Target: divalent-cation tolerance protein CutA, from Lacipirellulaceae; sequence: MLLEVTTTTGDRAIAERIAAELVDKRLAACVQITGPATSSYHWDGAIEITEEWLCTAKSSDDHWGAIQEVVSRLHPYDVPELIATEIVRVSDAYGAWLRRELASVEG
Starting binder: a nanobody, numbered sequentially along the chain: QVQLQESGGGSVQAGGSLKLSCAASGRPISDFAMGWFRQAPGQDREFVATIKRSGITNYADSVKGRFTISRDNAKNTGYLQMNSLKPEDTAVYYCAASTHPKASEERYFQYWGQGTQVTVSS

Structure prediction before any mutation:
């Protein structure tokens, strides 16, 4: 099952480090860094507004555990966002490329 | 909603060891990221160590290899083991806690103890 996995951070350099390691280890075929994004949420009785960068990886179920390990180690947040959505449709050529890149993991 | 009380400070000669404790009341420490910070006279408060809710630890370069942060959820207490102490480690040490999921910076620590003095003589 192909996944799109997203984490966010307030430091673009951290997003870049996560992206580099996920691609280097073939845990993602492609990682996109987008932003800045405005994050809004409740904190300490008020709405906090912060700037963040999204790190979005094209990957699969087989790599979910290893992605969690990389993010847990590299991400400075106590409880970082790490969510996955299923890629329910993908073009044939792009899907073949994704699967090839993810299957190239060397032991 | 959580109250923190440091203990274990004192005077020690260089090369010695101390273990600081941070007793929490009001809420379980498992709800928080925990941290230790220190402030020497006339200086800004500086980061020493943190432990995430996951158990992952981080240290300032100046204490890495000498200090160990830990916690015991059953005793509701955090700890800082300080070994190979140097005169430069002399400071008031503060225990701090945060519920913020992004707690990686001092500004997100919302609960603080009163501090305990550590003095390292040469």
């Amino acid at each position: 099952m192909l996944l799109e996995v997203t984490t966010t951070t307030g430091d673009r350099a951290i997003a870049e480090r996560i992206a580099a390691e996920l691609v280097d280890k073939r845990l993602a075929a492609c990682v996109q860094i987008t932003g800045p994004a405005t994050s809004s949420y409740h904190w300490d009785g008020a709405i906090e507004i912060t700037e963040e960068w999204l790190c979005t990886a094209k990957s699969s179920d087989d790599h979910w555990g290893a992605i969690q390990e990389v993010v847990s180690r590299l991400h400075p947040y106590d409880v970082p966002e790490l969510i996955a959505t299923e890629i329910v449709r993908v073009s044939d050529a792009y899907g073949a490329w994704l699967r090839r890149e993810l299957a190239s993991v060397e032991g | 909603q959580v109250q923190l009380q440091e203990s274990g400070g004192g005077s020690v000669q260089a090369g010695g060891s101390l273990k600081l404790s941070c007793a929490a009341s009001g809420r379980p420490i498992s709800d928080f990221a925990m941290g230790w910070f220190r402030q020497a006279p006339g200086q800004d408060r500086e980061f020493v160590a943190t432990i995430k809710r996951s158990g992952i630890t981080n240290y300032a370069d100046s204490v890495k290899g000498r200090f160990t942060i830990s916690r015991d959820n059953a005793k509701n207490t955090g700890y800082l083991q300080m070994n190979s102490l140097k005169p430069e480690d002399t400071a008031v040490y503060y225990c701090a806690a945060s519920t913020h999921p992004k707690a990686s910076e001092e500004r997100y620590f919302q609960y603080w103890g009163q501090g305990t003095q550590v003095t390292v003589s040469s």
All structures and effects described here were computed from models of the interface; none was measured in an experiment.

## Candidate 1: A33Y and H100N

The starting design was the first incumbent. This candidate carried A33Y in CDR1 and H100N in CDR3, and it scored above the incumbent. Ala33 had rested on the target's Asp78, and Tyr33 did the same with a larger side chain. His100 had hydrogen-bonded to the target's Tyr41 and Glu48 while lying against Tyr41 and Trp43; Asn100 kept all of this except the Glu48 bond. Nearby, the binder's Arg107 formed a salt bridge with Glu48, and Ala103 gained a backbone-to-backbone hydrogen bond with Asp78. Lys102 gave up hydrogen bonds to Tyr41 and Thr50 but now also lay against Glu52. The new charge pairing at Glu48 may have helped. Both edits were carried forward.

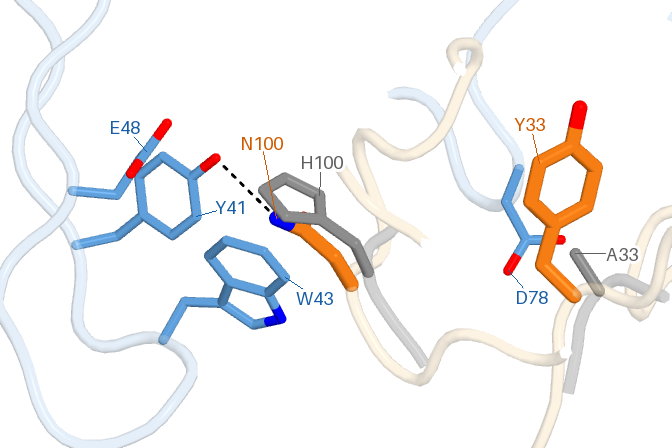
Close-up of A33Y and H100N, with the old side chains gray, the new ones orange, and the target's Tyr41, Trp43, Glu48 and Asp78 blue. Here and below, any dashes link polar atoms that lie close in one sampled model; the text counts only contacts that most of the models share.

## Candidate 2: Y33A, K52E and R53F

Y33A in CDR1 was combined with K52E and R53F in CDR2, and the modelled interaction became far weaker. In the incumbent, the side chain of Lys52 hydrogen-bonded to the backbone of the target's His75 and Tyr77. Arg53 made a salt bridge with Asp78, lay against Asp78 and Val79, and added a hydrogen bond from its own backbone. The model of the candidate did not settle into a reliable arrangement, so no replacement contacts can be read. A likely factor is charge: both CDR2 edits removed a positive side chain beside the acidic Asp78. The incumbent stayed.

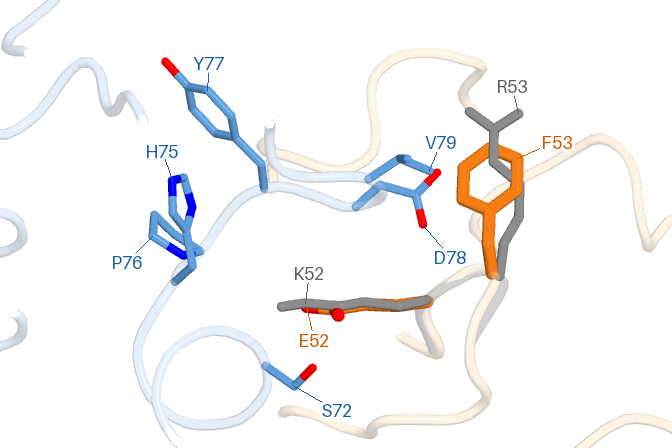
Close-up of K52E and R53F, laid onto the earlier design's pose, with the target's Ser72, His75, Pro76, Tyr77, Asp78 and Val79.

## Candidate 3: Y33S, I56L and R107P

This candidate joined Y33S in CDR1, I56L in CDR2 and R107P in CDR3. It scored far below the incumbent, which was kept. Before the edits, Tyr33 covered Asp78, Ile56 rested on the target's helical Ser72, and Arg107 paired with Glu48. Afterward the predicted pose was too uncertain to assign contacts. Proline cannot supply the positive charge that Arg107 offered Glu48, which may be part of the loss, but the three edits cannot be separated.

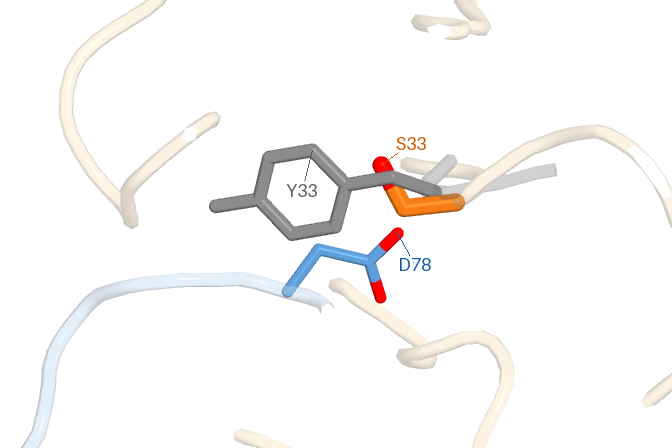
Close-up of Y33S beside the target's Asp78.

## Candidate 4: A103N, R107W and Y108L

Three CDR3 edits, A103N, R107W and Y108L, were made together, and the candidate scored below the incumbent. Asn103 preserved the backbone-to-backbone hydrogen bond with Asp78. The other two positions lost their hold: Trp107 no longer paired with Glu48, and Leu108 did not keep Tyr108's contact with Trp43. Thr99 gained a hydrogen bond to Trp43, while Lys52 lost its packing against Tyr77. Replacing the charged Arg107 with a neutral side chain probably cost something at Glu48. None of the edits was carried forward.

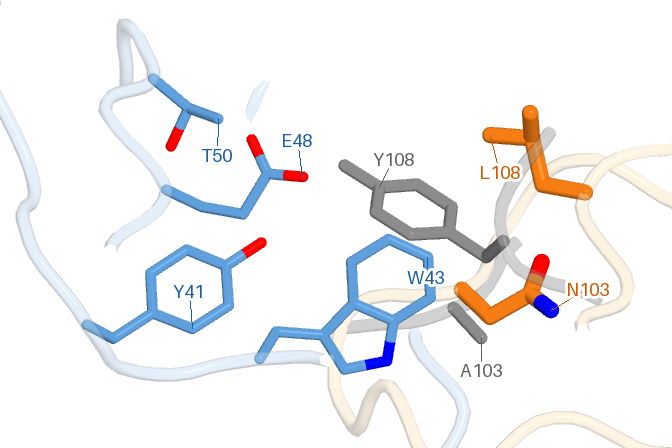
Close-up of A103N and Y108L, with the target's Tyr41, Trp43, Glu48 and Thr50.

## Candidate 5: S104A and Q110F

With S104A and Q110F, both in CDR3, the score fell far below the incumbent's. Ser104 had rested on the target's Pro76, and Gln110 on Trp43. The candidate gave no dependable pose, so the fate of those contacts is unknown. An aromatic Phe110 might have been expected to suit Trp43, yet the pair of edits was strongly disfavored. The contacts do not show why, or which edit mattered more. The incumbent remained in place.

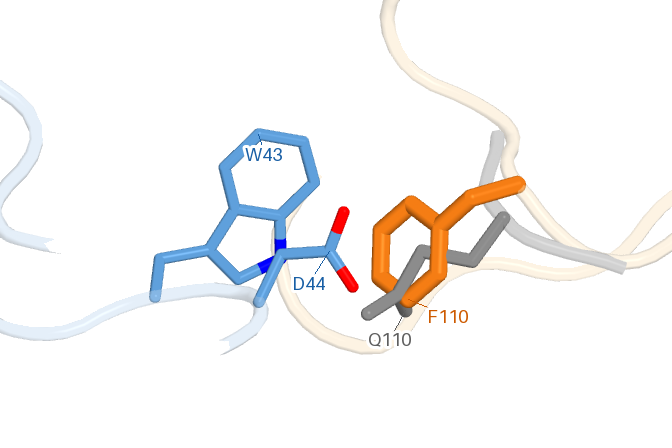
Close-up of Q110F, laid onto the earlier design's pose, with the target's Trp43 and Asp44.

## Candidate 6: R53S, I56N and P101F

R53S and I56N changed CDR2, and P101F changed CDR3; together they made the modelled interaction far weaker. Arg53 had been the salt-bridge partner of Asp78, and Ile56 had touched Ser72. Pro101 had lain against Val79, with backbone-to-backbone hydrogen bonds to Asp78 and Val79. No trustworthy contacts emerged for the new residues. Serine is short and uncharged, so losing Arg53's charge opposite Asp78 is a plausible contributor, though not an isolated one. The incumbent was unchanged.

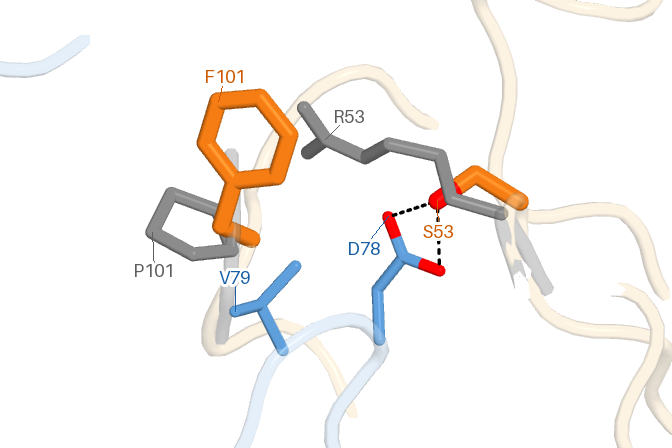
Close-up of R53S and P101F, with the target's Asp78 and Val79.

## Candidate 7: P101V and Y108G

The edits P101V and Y108G, both in CDR3, produced a score far below the incumbent's. Pro101 had served the Asp78–Val79 stretch, while Tyr108 had covered Trp43. Glycine has no side chain with which to cover Trp43, but the candidate's pose was too uncertain to show what either new residue did. The contacts therefore leave the size of the drop unexplained. The incumbent was retained.

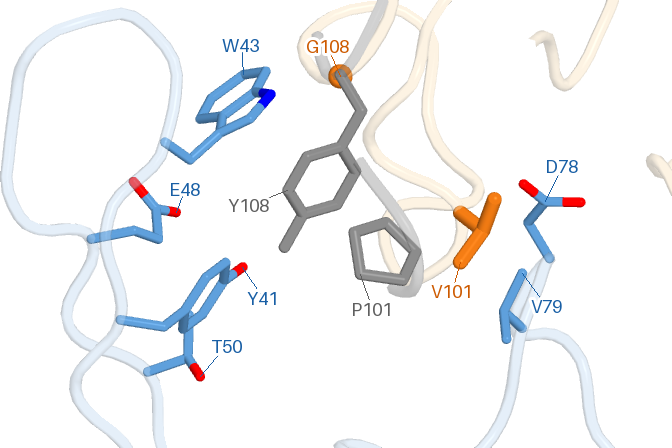
Close-up of P101V and Y108G, laid onto the earlier design's pose, with the target's Tyr41, Trp43, Glu48, Thr50, Asp78 and Val79.

## Candidate 8: P101L and Y108E

P101L was paired with Y108E, and the candidate scored below the incumbent. Leu101 reproduced Pro101's recorded contacts: the backbone-to-backbone hydrogen bonds with Asp78 and Val79, and the packing against Val79. At position 108, the packing on Trp43 gave way to a glutamate close to the target's Glu48. Asn100 also lost its hydrogen bond to Tyr41, and Arg107 its salt bridge with Glu48. Repulsion between two negative charges is a reasonable explanation for at least part of the loss. Neither edit was kept.

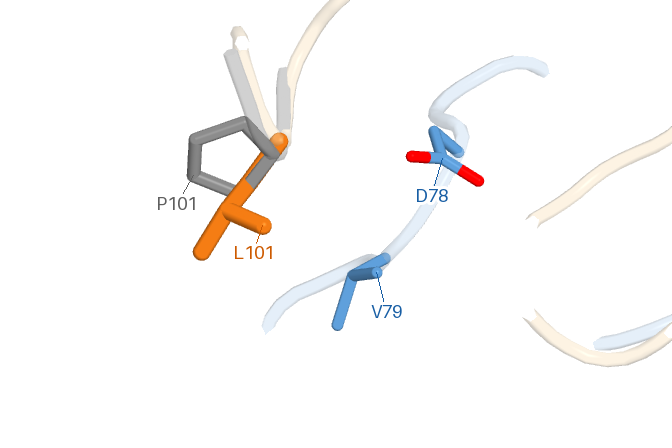
Close-up of P101L beside the target's Asp78 and Val79.

## Candidate 9: Y108H and Q110N

Y108H and Q110N gave a candidate that scored above the incumbent and replaced it. His108 made only slight contact with Trp43, less than Tyr108 had made, and Arg107's salt bridge with Glu48 disappeared. Asn110, however, still lay against Trp43, as Gln110 had, and gained a hydrogen bond to the target's Asp44. That added polar contact may have outweighed the losses, although the edits were not tested apart. Both were carried forward.

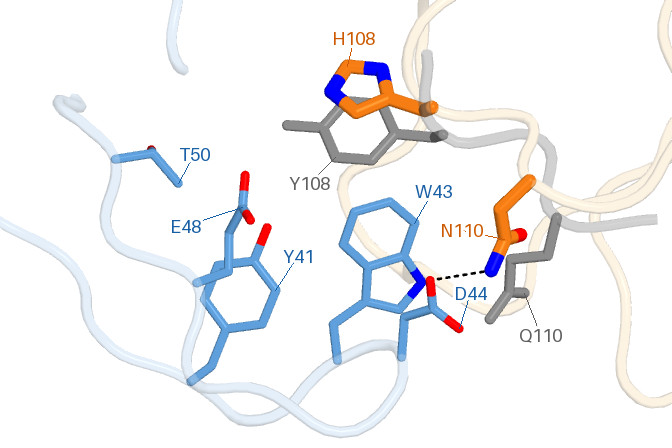
Close-up of Y108H and Q110N, with the target's Tyr41, Trp43, Asp44, Glu48 and Thr50.

## Candidate 10: E105K and H108R

Next came E105K and H108R, again in CDR3, and the modelled interaction got stronger. Position 105 had no steady target contact before or after. Arg108 did far more than His108: it hydrogen-bonded to Tyr41 and Thr50, lay against Trp43 and Glu48, and formed a salt bridge with Glu48. Ser104 lost its contact with Tyr77. A positive side chain facing Glu48 is the likeliest source of the gain, but any share due to E105K is unresolved. This candidate became the incumbent, with both edits retained.

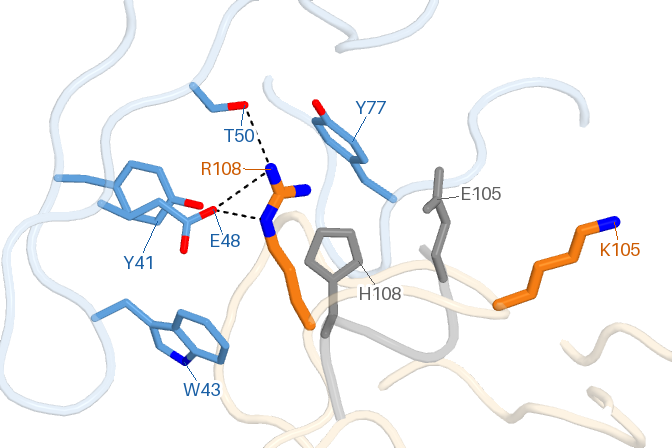
Close-up of E105K and H108R, with the target's Tyr41, Trp43, Glu48, Thr50 and Tyr77.

## Candidate 11: E106Y and F109W

E106Y and F109W were introduced together, and the score dropped far below the incumbent's. Neither position had a steady contact with the target, and neither edit created one. Elsewhere, Thr99 gained a hydrogen bond to Trp43, while Arg108 lost its bond to Thr50. These small changes do not account for so large a drop. The incumbent stood.

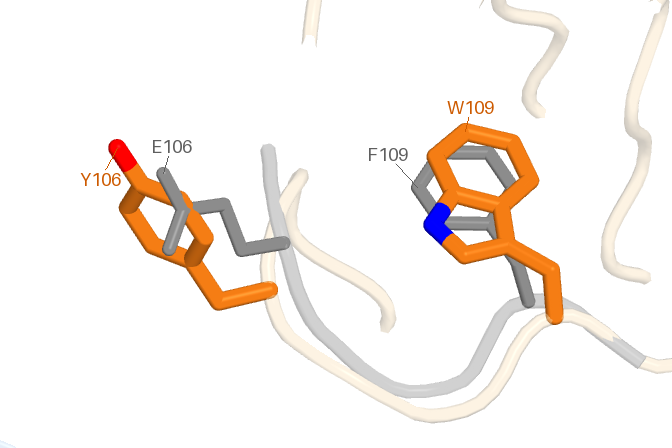
Close-up of E106Y and F109W, with no target residue close enough to be drawn.

## Candidate 12: Y33G and R53S

Y33G in CDR1 and R53S in CDR2 left the candidate scoring far below the incumbent. Gly33 had little contact left with Asp78. Ser53 kept the hydrogen bond from its backbone to Asp78 and added one from its side chain, but it lost Arg53's salt bridge and its packing on Asp78 and Val79. The inference is that a small polar group did not make up for a long, positively charged one. Neither edit advanced.

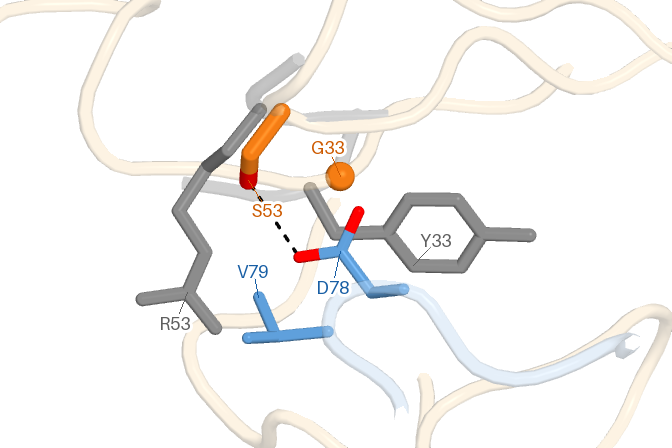
Close-up of Y33G and R53S, with the target's Asp78 and Val79.

## Candidate 13: Y33L and S98I

For Y33L and S98I, the modelled interaction was far weaker than the incumbent's. Leu33 still covered Asp78, and Ile98 lay against Trp43, which Ser98 had hardly reached. Lys52 regained contact with Tyr77, Asn100 bonded to Glu48, and Arg107 formed a salt bridge with Glu48. Yet Arg108 lost its own salt bridge with Glu48, its packing on Trp43 and its bond to Thr50. The bulkier Ile98 may have crowded Arg108 away from Trp43. The incumbent was kept.

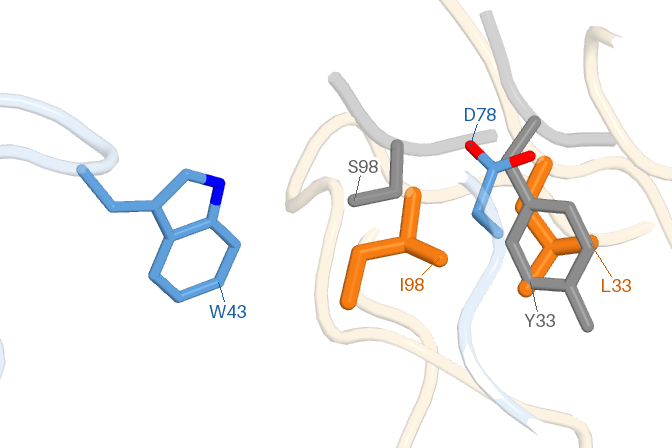
Close-up of Y33L and S98I, with the target's Trp43 and Asp78.

## Candidate 14: R53Y and A103V

R53Y in CDR2 and A103V in CDR3 formed a candidate that scored far below the incumbent. Arg53 had paired with Asp78, to which Ala103 was also joined, backbone to backbone. The new model offered no reliable contacts at either position. Tyrosine is large enough to cover a surface but lacks the positive charge for a salt bridge with Asp78, which may explain part of the loss. Neither edit was adopted.

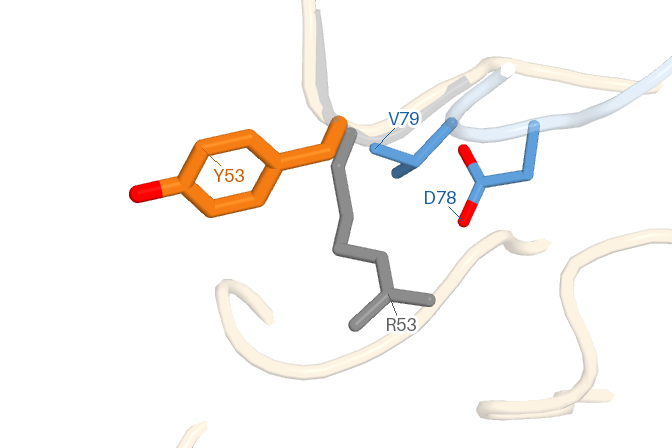
Close-up of R53Y, laid onto the earlier design's pose, with the target's Asp78 and Val79.

## Candidate 15: T99D, S104E and F109W

T99D, S104E and F109W all fell in CDR3, and this candidate scored above the incumbent. Asp99 hydrogen-bonded to Trp43, where Thr99 had made only a glancing contact. Glu104 touched both Pro76 and Tyr77, whereas Ser104 had reached Pro76 alone. Trp109, like Phe109, had no steady target contact. The longer side chain at 104 and the new bond at 99 both plausibly helped, but their shares cannot be divided. All three edits were carried into the new incumbent.

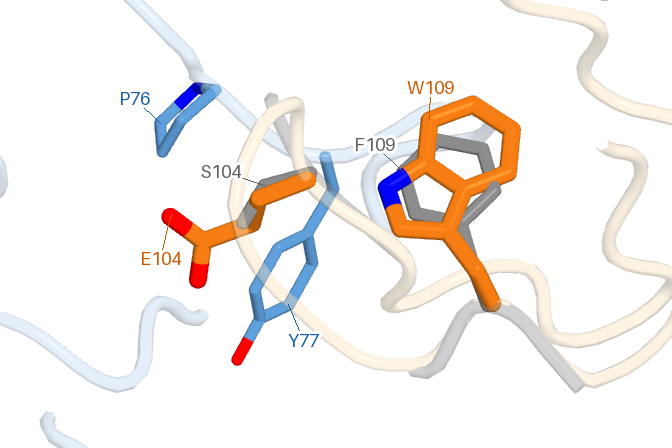
Close-up of S104E and F109W, with the target's Pro76 and Tyr77.

## Candidate 16: Y33A and N100H

Y33A and N100H restored the starting residues at both positions, and the candidate scored below the incumbent. Ala33 still touched Asp78. His100 remained against Tyr41 and Trp43, but exchanged its bond to Tyr41 for one from its side chain to the backbone of the target's His42. Arg108 gained a bond to Tyr41. Against that, Asp99 lost its bond to Trp43, Asn110 its bond to Asp44, and Lys102 its packing on Glu52. The net loss of polar contacts fits the lower score. The incumbent held.

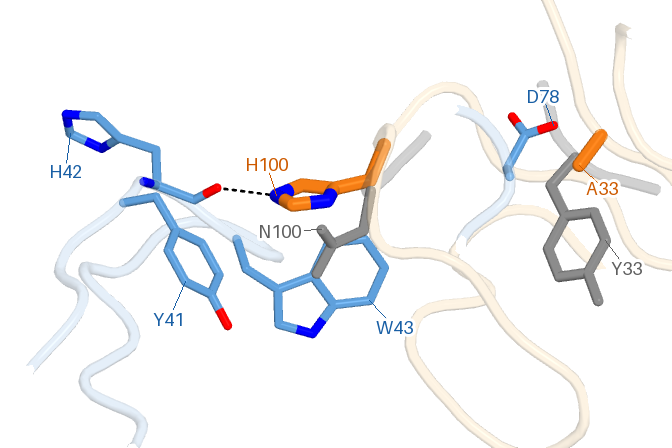
Close-up of Y33A and N100H, with the target's Tyr41, His42, Trp43 and Asp78.

## Candidate 17: D99Q and A103R

D99Q and A103R made the modelled interaction far weaker. Asp99 had bonded to Trp43, and Ala103 had met Asp78 through its backbone. The candidate's pose was not dependable enough to show what replaced them. Arginine is much larger than alanine, so crowding at 103 is a possible cause, but D99Q was present too. Neither edit was kept.

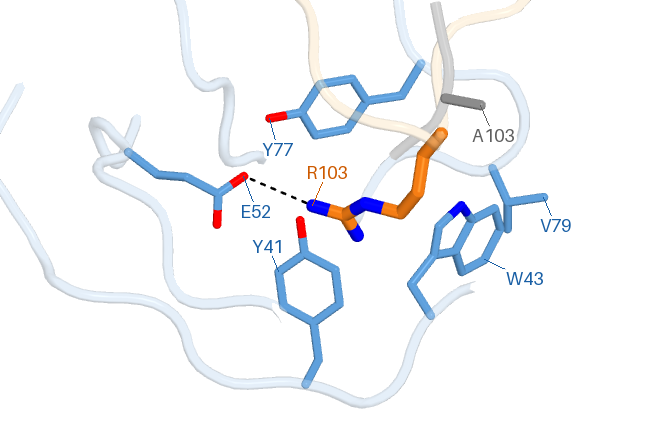
Close-up of A103R, with the target's Tyr41, Trp43, Glu52, Tyr77 and Val79.

## The final design

The overall best was candidate 15, which scored far above the starting design. It combined A33Y, T99D, H100N, S104E, E105K, Y108R, F109W and Q110N.

Final binder sequence: QVQLQESGGGSVQAGGSLKLSCAASGRPISDFYMGWFRQAPGQDREFVATIKRSGITNYADSVKGRFTISRDNAKNTGYLQMNSLKPEDTAVYYCAASDNPKAEKERRWNYWGQGTQVTVSS

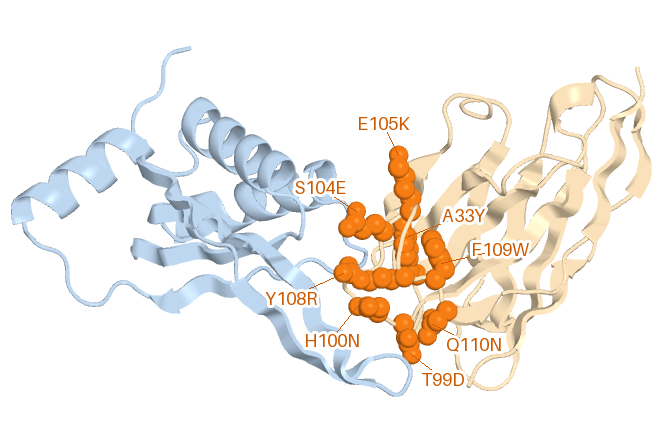
The whole final complex, with the target pale blue, the binder pale orange, and the side chains that differ from the start shown as orange spheres.

## What this target wants from a binder

The predictions favored a positive side chain at 53, facing the target's Asp78. Phe, Ser and Tyr all accompanied large losses there, though always alongside other edits. Lys52, bonded to the backbone of His75 and Tyr77, and Lys102, paired with Glu52, also belonged to the final interface. Lys102 was never varied, and Lys52 only once, in company.

Around Trp43, the predictions favored polar side chains that could also lie against the ring: Asn100, near Tyr41, and Asn110, bonded to Asp44. At 108, Arg was favored and Glu, close to Glu48, was not. Arg108's salt bridge with Glu48 was absent from the final model, however, so its packing on Trp43 may be the steadier contribution.

Tyr33 was the favored choice over Asp78, though Ala and Leu also touched that residue. Small Ala103 and compact Pro101 are best left alone: every candidate that changed either one scored lower, even when the backbone bonds survived. Glu104 suited Pro76 and Tyr77.

The main things to avoid are negative charge near Glu48 and loss of positive charge near Asp78. Positions without target contacts also call for caution: F109W appeared in both a favored and a disfavored combination, so its own effect remains unknown.